# Changing a minibinder against an EthD domain

The binder covers a surface of helices and strands, where exposed hydrophobic side chains lie among charged ones. This surface belongs to an EthD domain-containing protein from Actinomycetes. Every structure and binding effect described here is computed, and none is measured.

Target sequence: MPKLIGLFHRKDGLSAAEFRDYYENHHAPFAMSHFAHLFASYTRNYVDAPYADDGAPSHHDGVDVVTEIVFHDESAMHEMFAMAEQDPSLRGAIAADEAAFMNREANRILLVTDHESSAGPGPAEY

Starting binder: SDEEEEQRERVVRILRRIIEHRIKRLERELDEDPDDEEAQEELKELKKLMKRFDEIVKNYDDDKEAFEDYSDFLLNYFFRFL

The two are predicted to dock like this:
């Protein structure tokens, strides 16, 4: 199952909370309304803010969220791309919604192959 | 290694399909409006991108870093709508 990783950065002037609220309440629902049938999973991992040496929060090289999208297969990934390519209105709406809360110039997309270890049984229930 | 070859082939397959799809879209738009200068220029650029990708893929064993860098560039060029 193909997996994309997005390393995304908040738009200048947004707090981390404002960024998360927009992604969770506007952008993610927008993406799901068009593409949910193509996703096997859709995960946003918001980076907790560590400290920096000068006392300012570190953003791990400015990354604010690690987004994961797992597609059902390569055809599902291609269909998401094709839907945006075939529909200028959809393509424009996606770009505008991203521009509302992301620094798109800093964003990176990774195509990954994931490797998973078997999970342990976990702590025994008492 | 066999795993390295499989990963390379997967990346090539995905990126070629994406580039070809946009090329086909632009060709259809130019059939409807042959005087669309933006579409003409974008089509020309995409054909250059594909030709360079094919050369980099052909020379993979000589310069694997070029393949990694160009594949990363192409992926981000096309998937900015996520």
């Amino acid at each position: 199952m193909p997996k994309l990783i997005g390393l995304f950065h908040r738009k200048d002037g947004l707090s981390a909370a404002e960024f998360r609220d927009y992604y969770e309440n506007h952008h993610a629902p927008f993406a799901m309304s068009h593409f949910a049938h193509l996703f096997a999973s859709y995960t946003r991992n918001y980076v907790d803010a560590p400290y920096a040496d000068d006392g300012a929060p570190s953003h791990h090289d400015g990354v604010d969220v690690v987004t994961e999208i797992v597609f059902h297969d390569e055809s599902a990934m291609h269909e998401m791309f094709a839907m945006a390519e075939q529909d200028p209105s959809l393509r424009g709406a996606i770009a505008a919604d991203e521009a509302a809360f992301m620094n798109r110039e800093a964003n990176r997309i990774l195509l990954v192959t994931d490797h998973e270890s078997s999970a342990g049984p976990g702590p025994a229930e008492y | 290694s066999d795993e390295e070859e499989e990963q390379r082939e997967r990346v090539v397959r995905i990126l070629r399909r994406i580039i070809e799809h946009r090329i086909k879209r632009l060709e259809r738009e130019l059939d409807e409006d042959p005087d669309d200068e933006e579409a003409q220029e974008e089509l020309k650029e995409l054909k250059k991108l594909m030709k360079r990708f094919d050369e980099i893929v052909k020379n993979y064993d000589d310069d694997k870093e070029a393949f990694e860098d160009y594949s990363d560039f192409l992926l981000n060029y096309f998937f900015r709508f996520l």

The 82-residue minibinder touches the target through helix 1, helix 3 and its final residue. Each mutant is built on, and compared with, the best design so far, called the template.

## I18L/F81M

What does I18L/F81M, in helices 1 and 3, do? Predicted binding is about unchanged, so the template stays. Leu18 keeps the target's Phe81 and adds His78, while Met81 trades a hydrophobic cluster for the target's Arg91. Gains and losses may cancel.

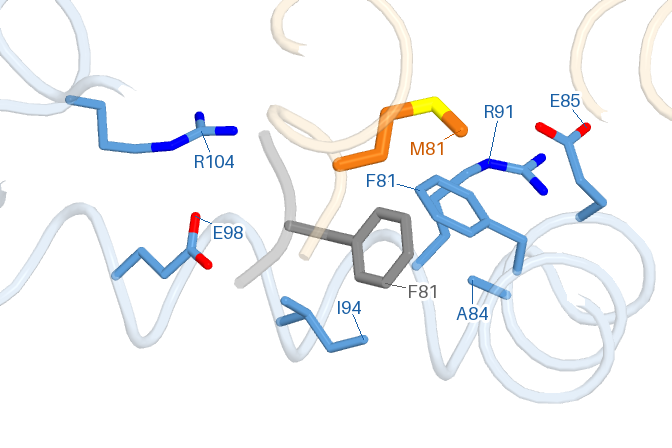
F81M near the target's Phe81, Ala84 and Arg91, with the old side chain gray, the new one orange and target residues blue. Each close-up shows one of several predicted models, with close polar atoms joined by dashes; only those that persist from model to model count as bonds in the text.

## H21I

How does H21I in helix 1 fare? It is expected to be a stronger binder and becomes the template. Ile21 gives up histidine's hydrogen bond to the target's Gln86, keeps His78, Phe81 and Ala82, and adds Glu85. A nonpolar side chain probably suits this largely hydrophobic patch.

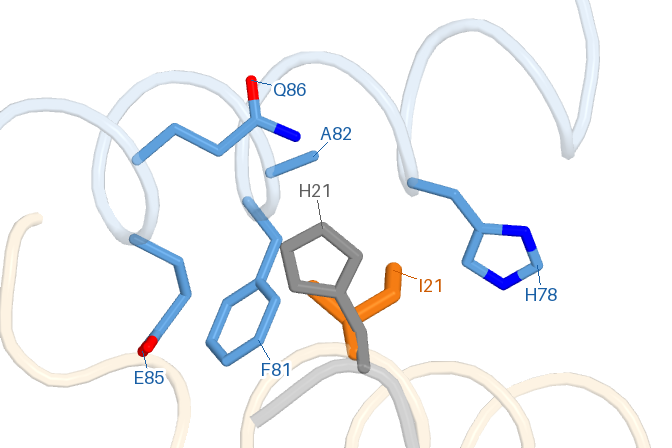
H21I beside the target's His78, Phe81 and Ala82.

## R22Q/N76A

What follows from R22Q/N76A, in helices 1 and 3? A much weaker binder is expected, and it is discarded. The changes remove Arg22's salt bridge to the target's Glu85 and Asn76's hydrogen bond to the target's Ile109 backbone. No reliable pose emerges, and either loss could be responsible.

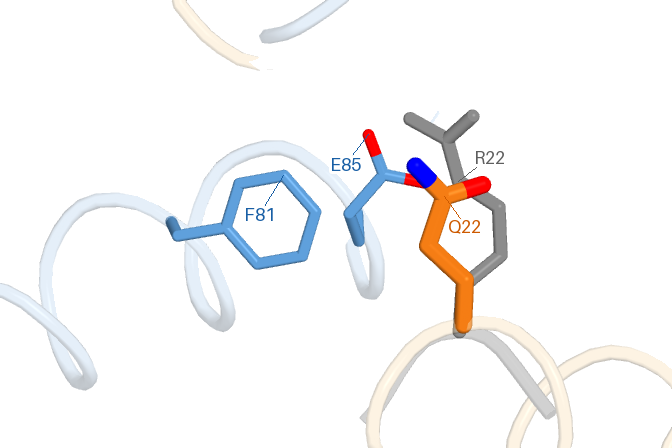
R22Q near the target's Phe81 and Glu85.

## R80H

Does R80H in helix 3 matter? Expected binding stays about level, and the template remains. Arg80's backbone hydrogen bond to the target's Arg104 gives way to a glancing touch, but new contacts from the binder's Phe79 and Leu82 may compensate.

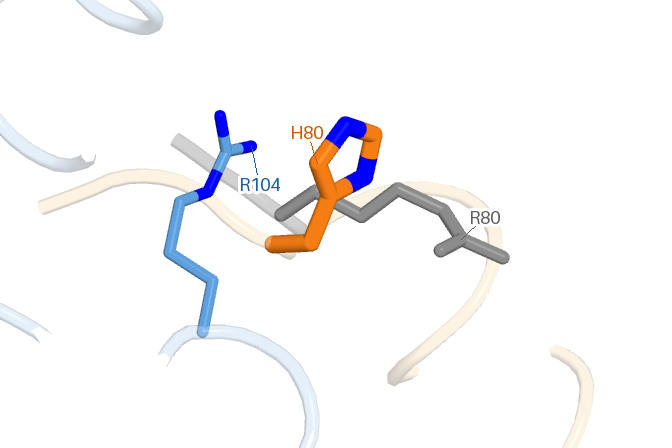
R80H beside the target's Arg104.

## L75F/L82Y

How does L75F/L82Y, in helix 3 and the tail, compare? This mutant is expected to be a weaker binder and is dropped. Phe75 swaps the target's Leu110 for Leu4, and Tyr82, replacing a barely engaged leucine, finds no lasting partner. The binder's Ile21 and Phe78 both lose the target's Phe81, suggesting that added bulk disturbs the fit.

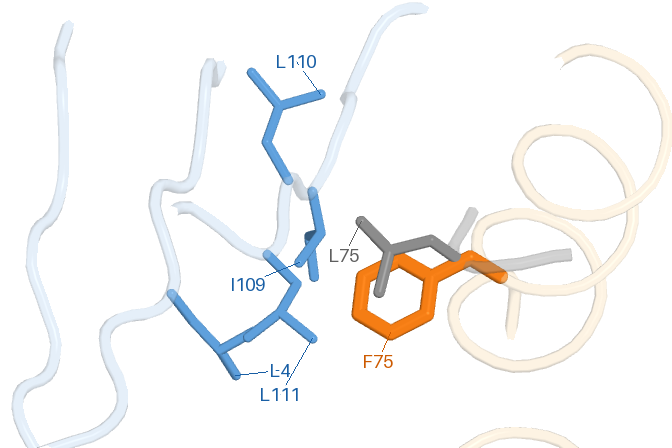
L75F among the target's Leu4, Ile109, Leu110 and Leu111.

## V11T/F78M

What comes of V11T/F78M, in helices 1 and 3? The pair is expected to make a stronger binder, and both changes are kept. Thr11 grazes the target's Leu111 as valine did, and Met78 replaces phenylalanine against the target's Phe81. These unchanged contacts do not explain the gain.

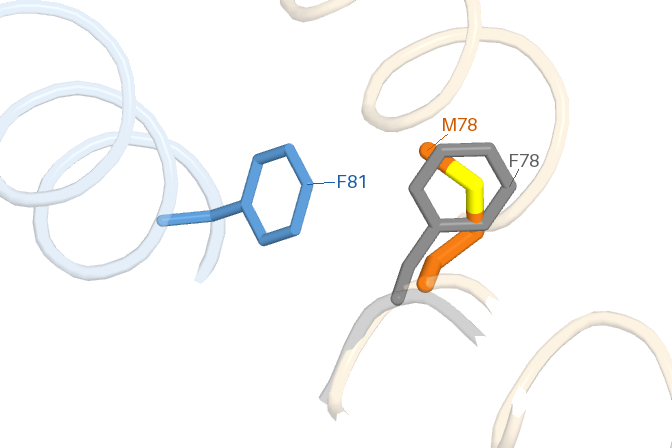
F78M against the target's Phe81.

## I14L/D72F

Where does I14L/D72F, in helices 1 and 3, land? Its predicted binding roughly matches the template, which stays. Leu14 keeps the target's Met77 but trades Glu74 and Leu111 for Phe81. Phe72 replaces a salt bridge to the target's Arg108 with packing against Arg108 and Leu110, apparently an even exchange overall.

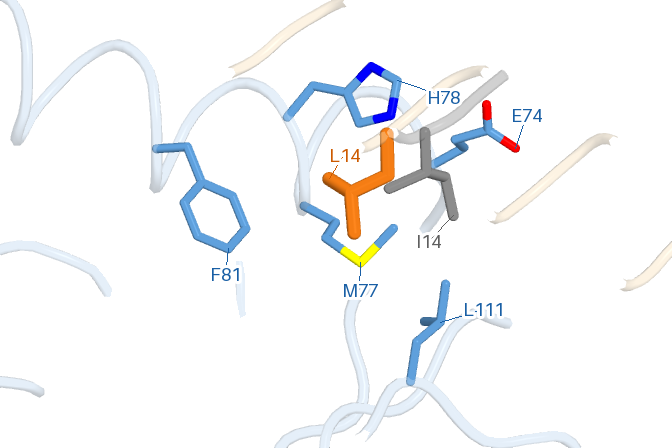
I14L near the target's Met77, Phe81 and Leu111.

## R10K

What is the effect of R10K in helix 1? The mutant is expected to bind about equally well and is not adopted. Lysine, also long and positive, reproduces arginine's hydrogen bonds to the target's Thr113 and Val112 backbone.

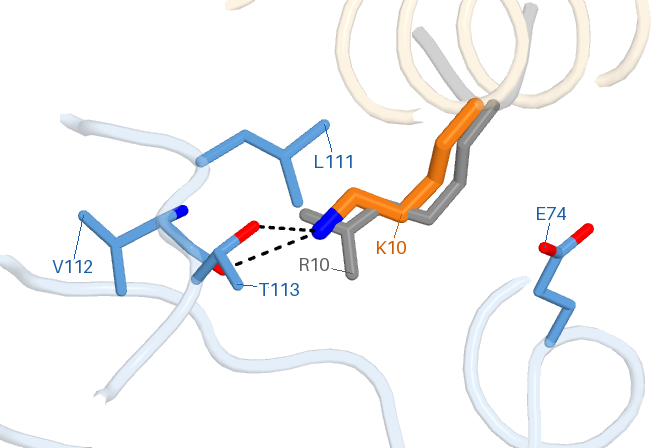
R10K beside the target's Val112 and Thr113.

## R17V/I18M

How do the helix 1 neighbors R17V/I18M perform? A stronger binder is expected, and this becomes the template. Val17 still touches the target's His78, Met18 still touches its Phe81, and the binder's Phe79 gains the target's Ile109. Nonpolar packing may improve, though neither change can be credited alone.

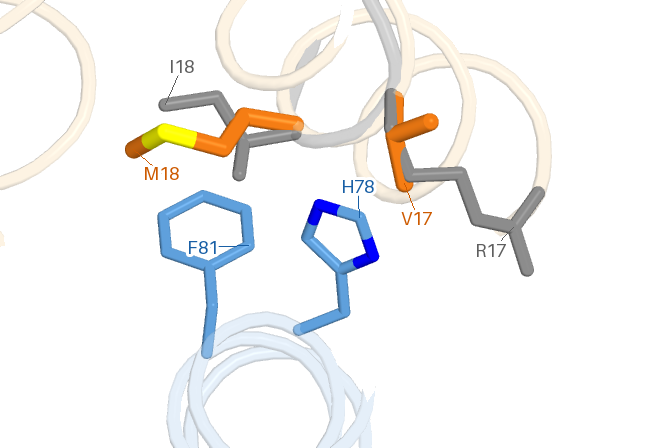
R17V/I18M with the target's His78 and Phe81.

## I21M

What about I21M in helix 1? Predicted binding hardly moves, so Ile21 stays. Methionine keeps the target's Phe81 and Ala82 while exchanging Glu85 for His78. Either hydrophobic shape seems to fit.

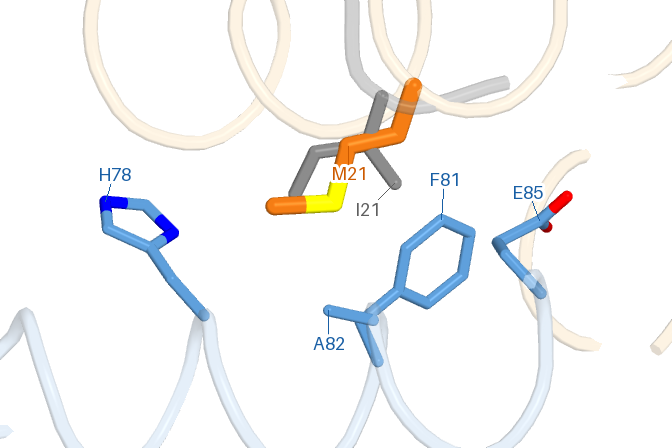
I21M beside the target's His78, Phe81 and Ala82.

## I14Y/V17Y/N76Y

What do three tyrosines, I14Y/V17Y/N76Y, do in helices 1 and 3? The mutant is expected to be a stronger binder, and all three carry forward. Tyr14 keeps the target's Met77 and trades Glu74 and Leu111 for His78, while Tyr17 adds Ala82 to its His78 contact. Tyr76 leaves the target's Ile109 to lie against Arg108 and hydrogen-bond to the Glu105 backbone.

The binder's Glu29 gains a salt bridge to the target's Arg91, while Asp72 loses its own to Arg108. Broad rings with polar tips plausibly suit this mixed surface, but their separate contributions are unresolved.

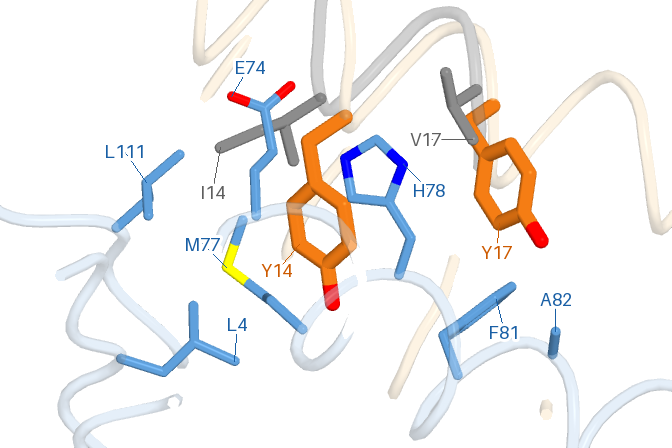
I14Y/V17Y around the target's Met77, His78 and Ala82.

## R25Y/R80Y

What happens with R25Y/R80Y, in helices 1 and 3? It is expected to be a far weaker binder, leaving the template in place. Arg25 had formed a salt bridge with the target's Glu85, and Arg80 had rested against the target's Arg104. Tyrosine cannot supply that bridge, but without a dependable pose the cause is uncertain.

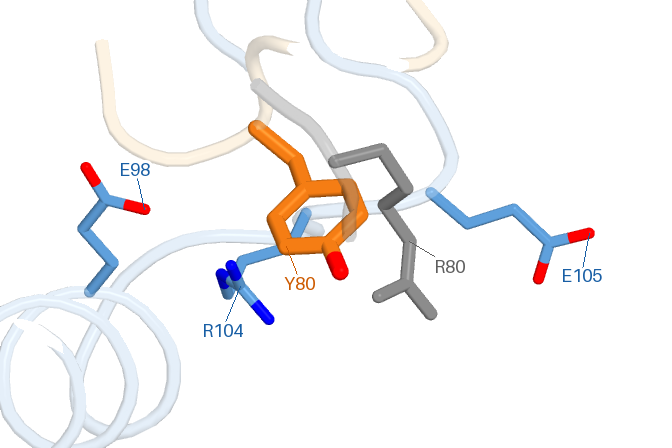
R80Y, laid onto the template's pose, near the target's Glu98, Arg104 and Glu105.

## R10K/R22A

How does R10K/R22A in helix 1 turn out? A much weaker binder is expected, and the mutant is set aside. Its placement on the target is uncertain. Since R10K alone was neutral on an earlier template, suspicion falls on Ala22, which cannot form arginine's salt bridge to the target's Glu85.

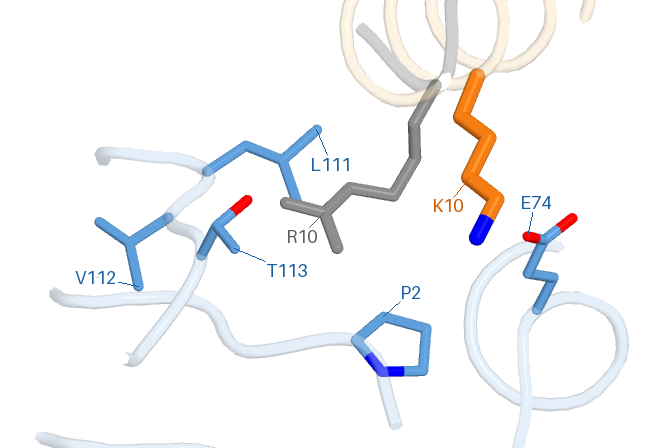
R10K near the target's Val112 and Thr113.

## Y14F

What does Y14F in helix 1 change? The mutant is expected to be a far weaker binder, so Tyr14 stays. Without the hydroxyl, the ring keeps the target's Met77 but leaves His78 for Leu4, Phe81 and Leu111. The binder's Met78 and Leu82 lose contacts, suggesting that the more hydrophobic ring settles inward and disturbs other packing.

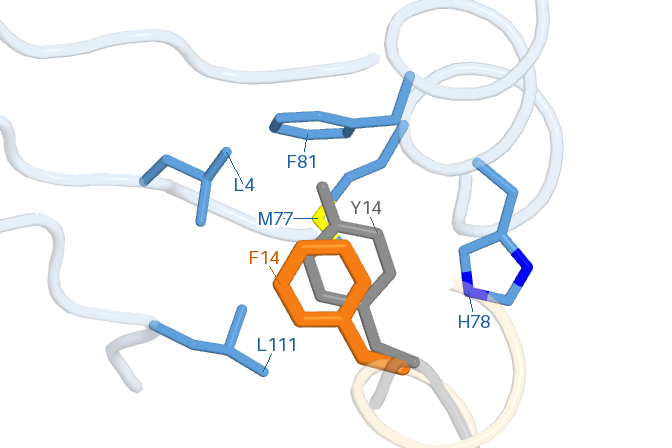
Y14F among the target's Leu4, Met77, His78, Phe81 and Leu111.

## R80E

How does the charge reversal R80E in helix 3 fare? It yields what is expected to be a much weaker binder and is not kept. Glu80 removes a like-charge pairing with the target's Arg104 and retains the backbone hydrogen bond, but loses the packing there. The binder's Leu82 also loses the target's Phe81, Ala84 and Arg91. Seating the tail may matter more than matching charges.

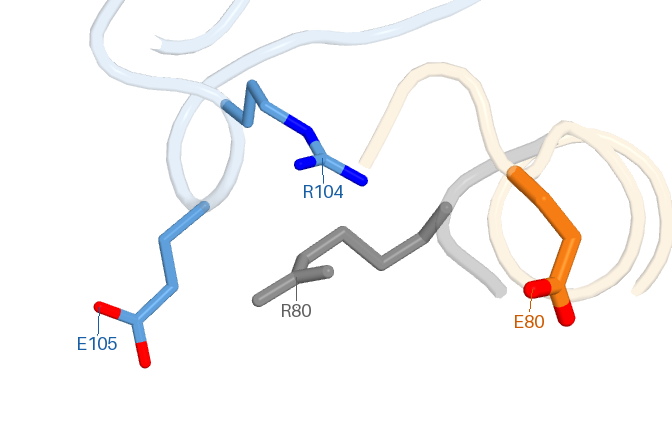
R80E beside the target's Arg104 and Glu105.

## Y14I/R22S/R80Q

What results from Y14I/R22S/R80Q, across helices 1 and 3? A far weaker binder is expected, and the template holds. Ile14 leaves the target's His78 and regains Glu74 and Leu111. Ser22 offers the target's Glu85 a hydrogen bond instead of a salt bridge, and Gln80 keeps only the backbone bond to Arg104. Any of these could contribute.

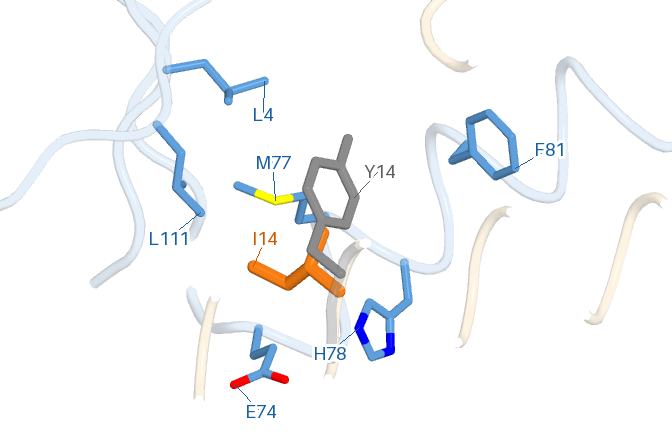
Y14I near the target's Glu74, Met77 and Leu111.

## R22K/F79M

How does R22K/F79M, in helices 1 and 3, compare? This too is expected to be a much weaker binder and is discarded. No trustworthy pose is found. Lysine keeps the charge but may not reproduce arginine's hold on the target's Glu85, and methionine lacks the ring that lay against the target's Phe81 and Ile109.

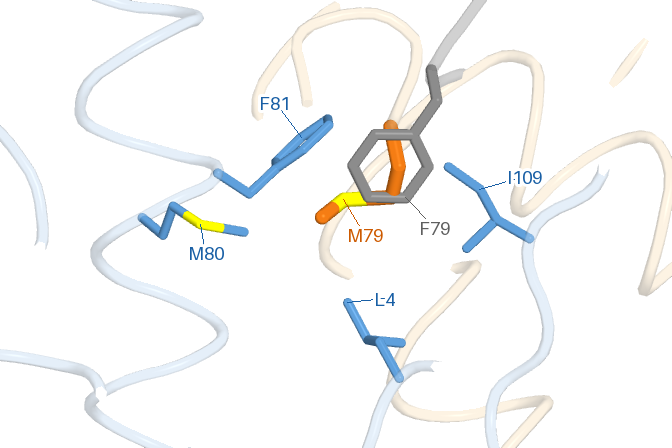
F79M near the target's Phe81 and Ile109.

## R25N/F79Y/L82F

What does R25N/F79Y/L82F do across helix 1, helix 3 and the tail? The mutant is expected to be a far weaker binder, and nothing carries forward. Asn25 hydrogen-bonds to the target's Glu85 but loses the salt bridge. Tyr79 leaves the target's Phe81 and bonds to Glu98 and Asn107, while Phe82 trades Arg91 for Ile94. The new hydrogen bonds apparently fail to offset the losses.

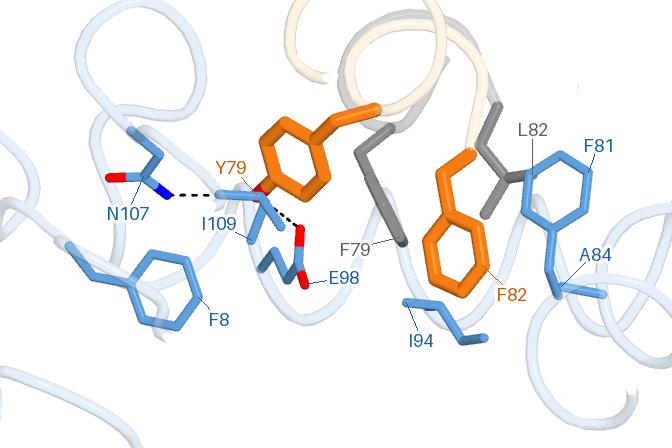
F79Y/L82F among the target's Phe81, Ile94, Glu98 and Asn107.

## Y14I/R22S/Y76N

How does Y14I/R22S/Y76N, in helices 1 and 3, perform? It is expected to be a weaker binder, so the template stays. Ile14 again loses the target's His78, and Ser22 the salt bridge to Glu85. Asn76 trades the target's Glu105 and Arg108 for its old bond to the Ile109 backbone. The drop is milder than with Y14I/R22S/R80Q, perhaps because Arg80 remains or because strand contacts return.

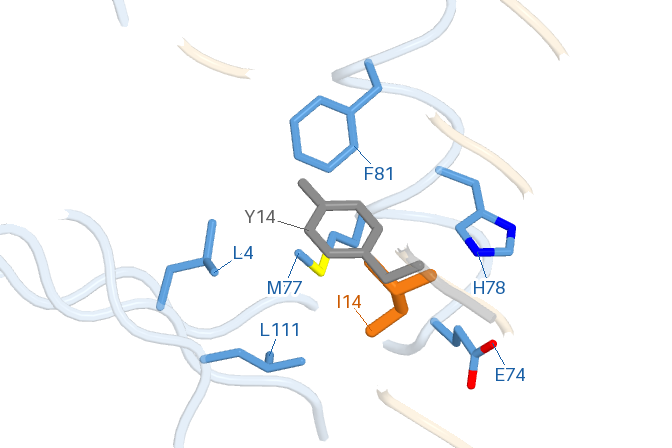
Y14I beside the target's Glu74, Met77 and Leu111.

## What this target wants

The best design carries V11T/I14Y/R17Y/I18M/H21I/N76Y/F78M. It is expected to be a far stronger binder than the starting design, and its interface is predicted with confidence.

Final binder: SDEEEEQRERTVRYLRYMIEIRIKRLERELDEDPDDEEAQEELKELKKLMKRFDEIVKNYDDDKEAFEDYSDFLLYYMFRFL

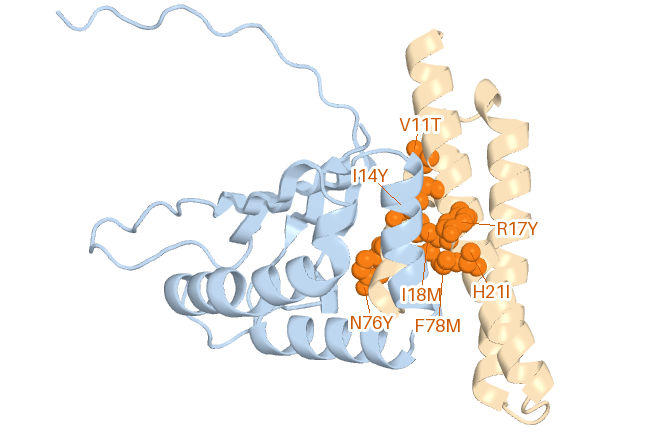
The final complex, with the target pale blue, the binder pale orange and side chains that differ from the start as orange spheres.

The predictions favor hydrophobic side chains around the target's Phe81, supplied by the binder's Met18, Ile21 (or methionine), Met78, Phe79 and Leu82. They favor tyrosines at binder positions 14, 17 and 76 as a set, the first two beside the target's His78 and the third against Arg108. Binder position 10 accepts arginine or lysine for hydrogen bonding to the target's Val112 and Thr113.

They also favor keeping the binder's Arg22 and Arg25 against the target's Glu85. Every mutant replacing either is predicted to be weaker, although each includes other changes. In the final design, the clearest substitutions to avoid are phenylalanine at binder position 14 and glutamate at 80, since each alone sharply lowers predicted binding.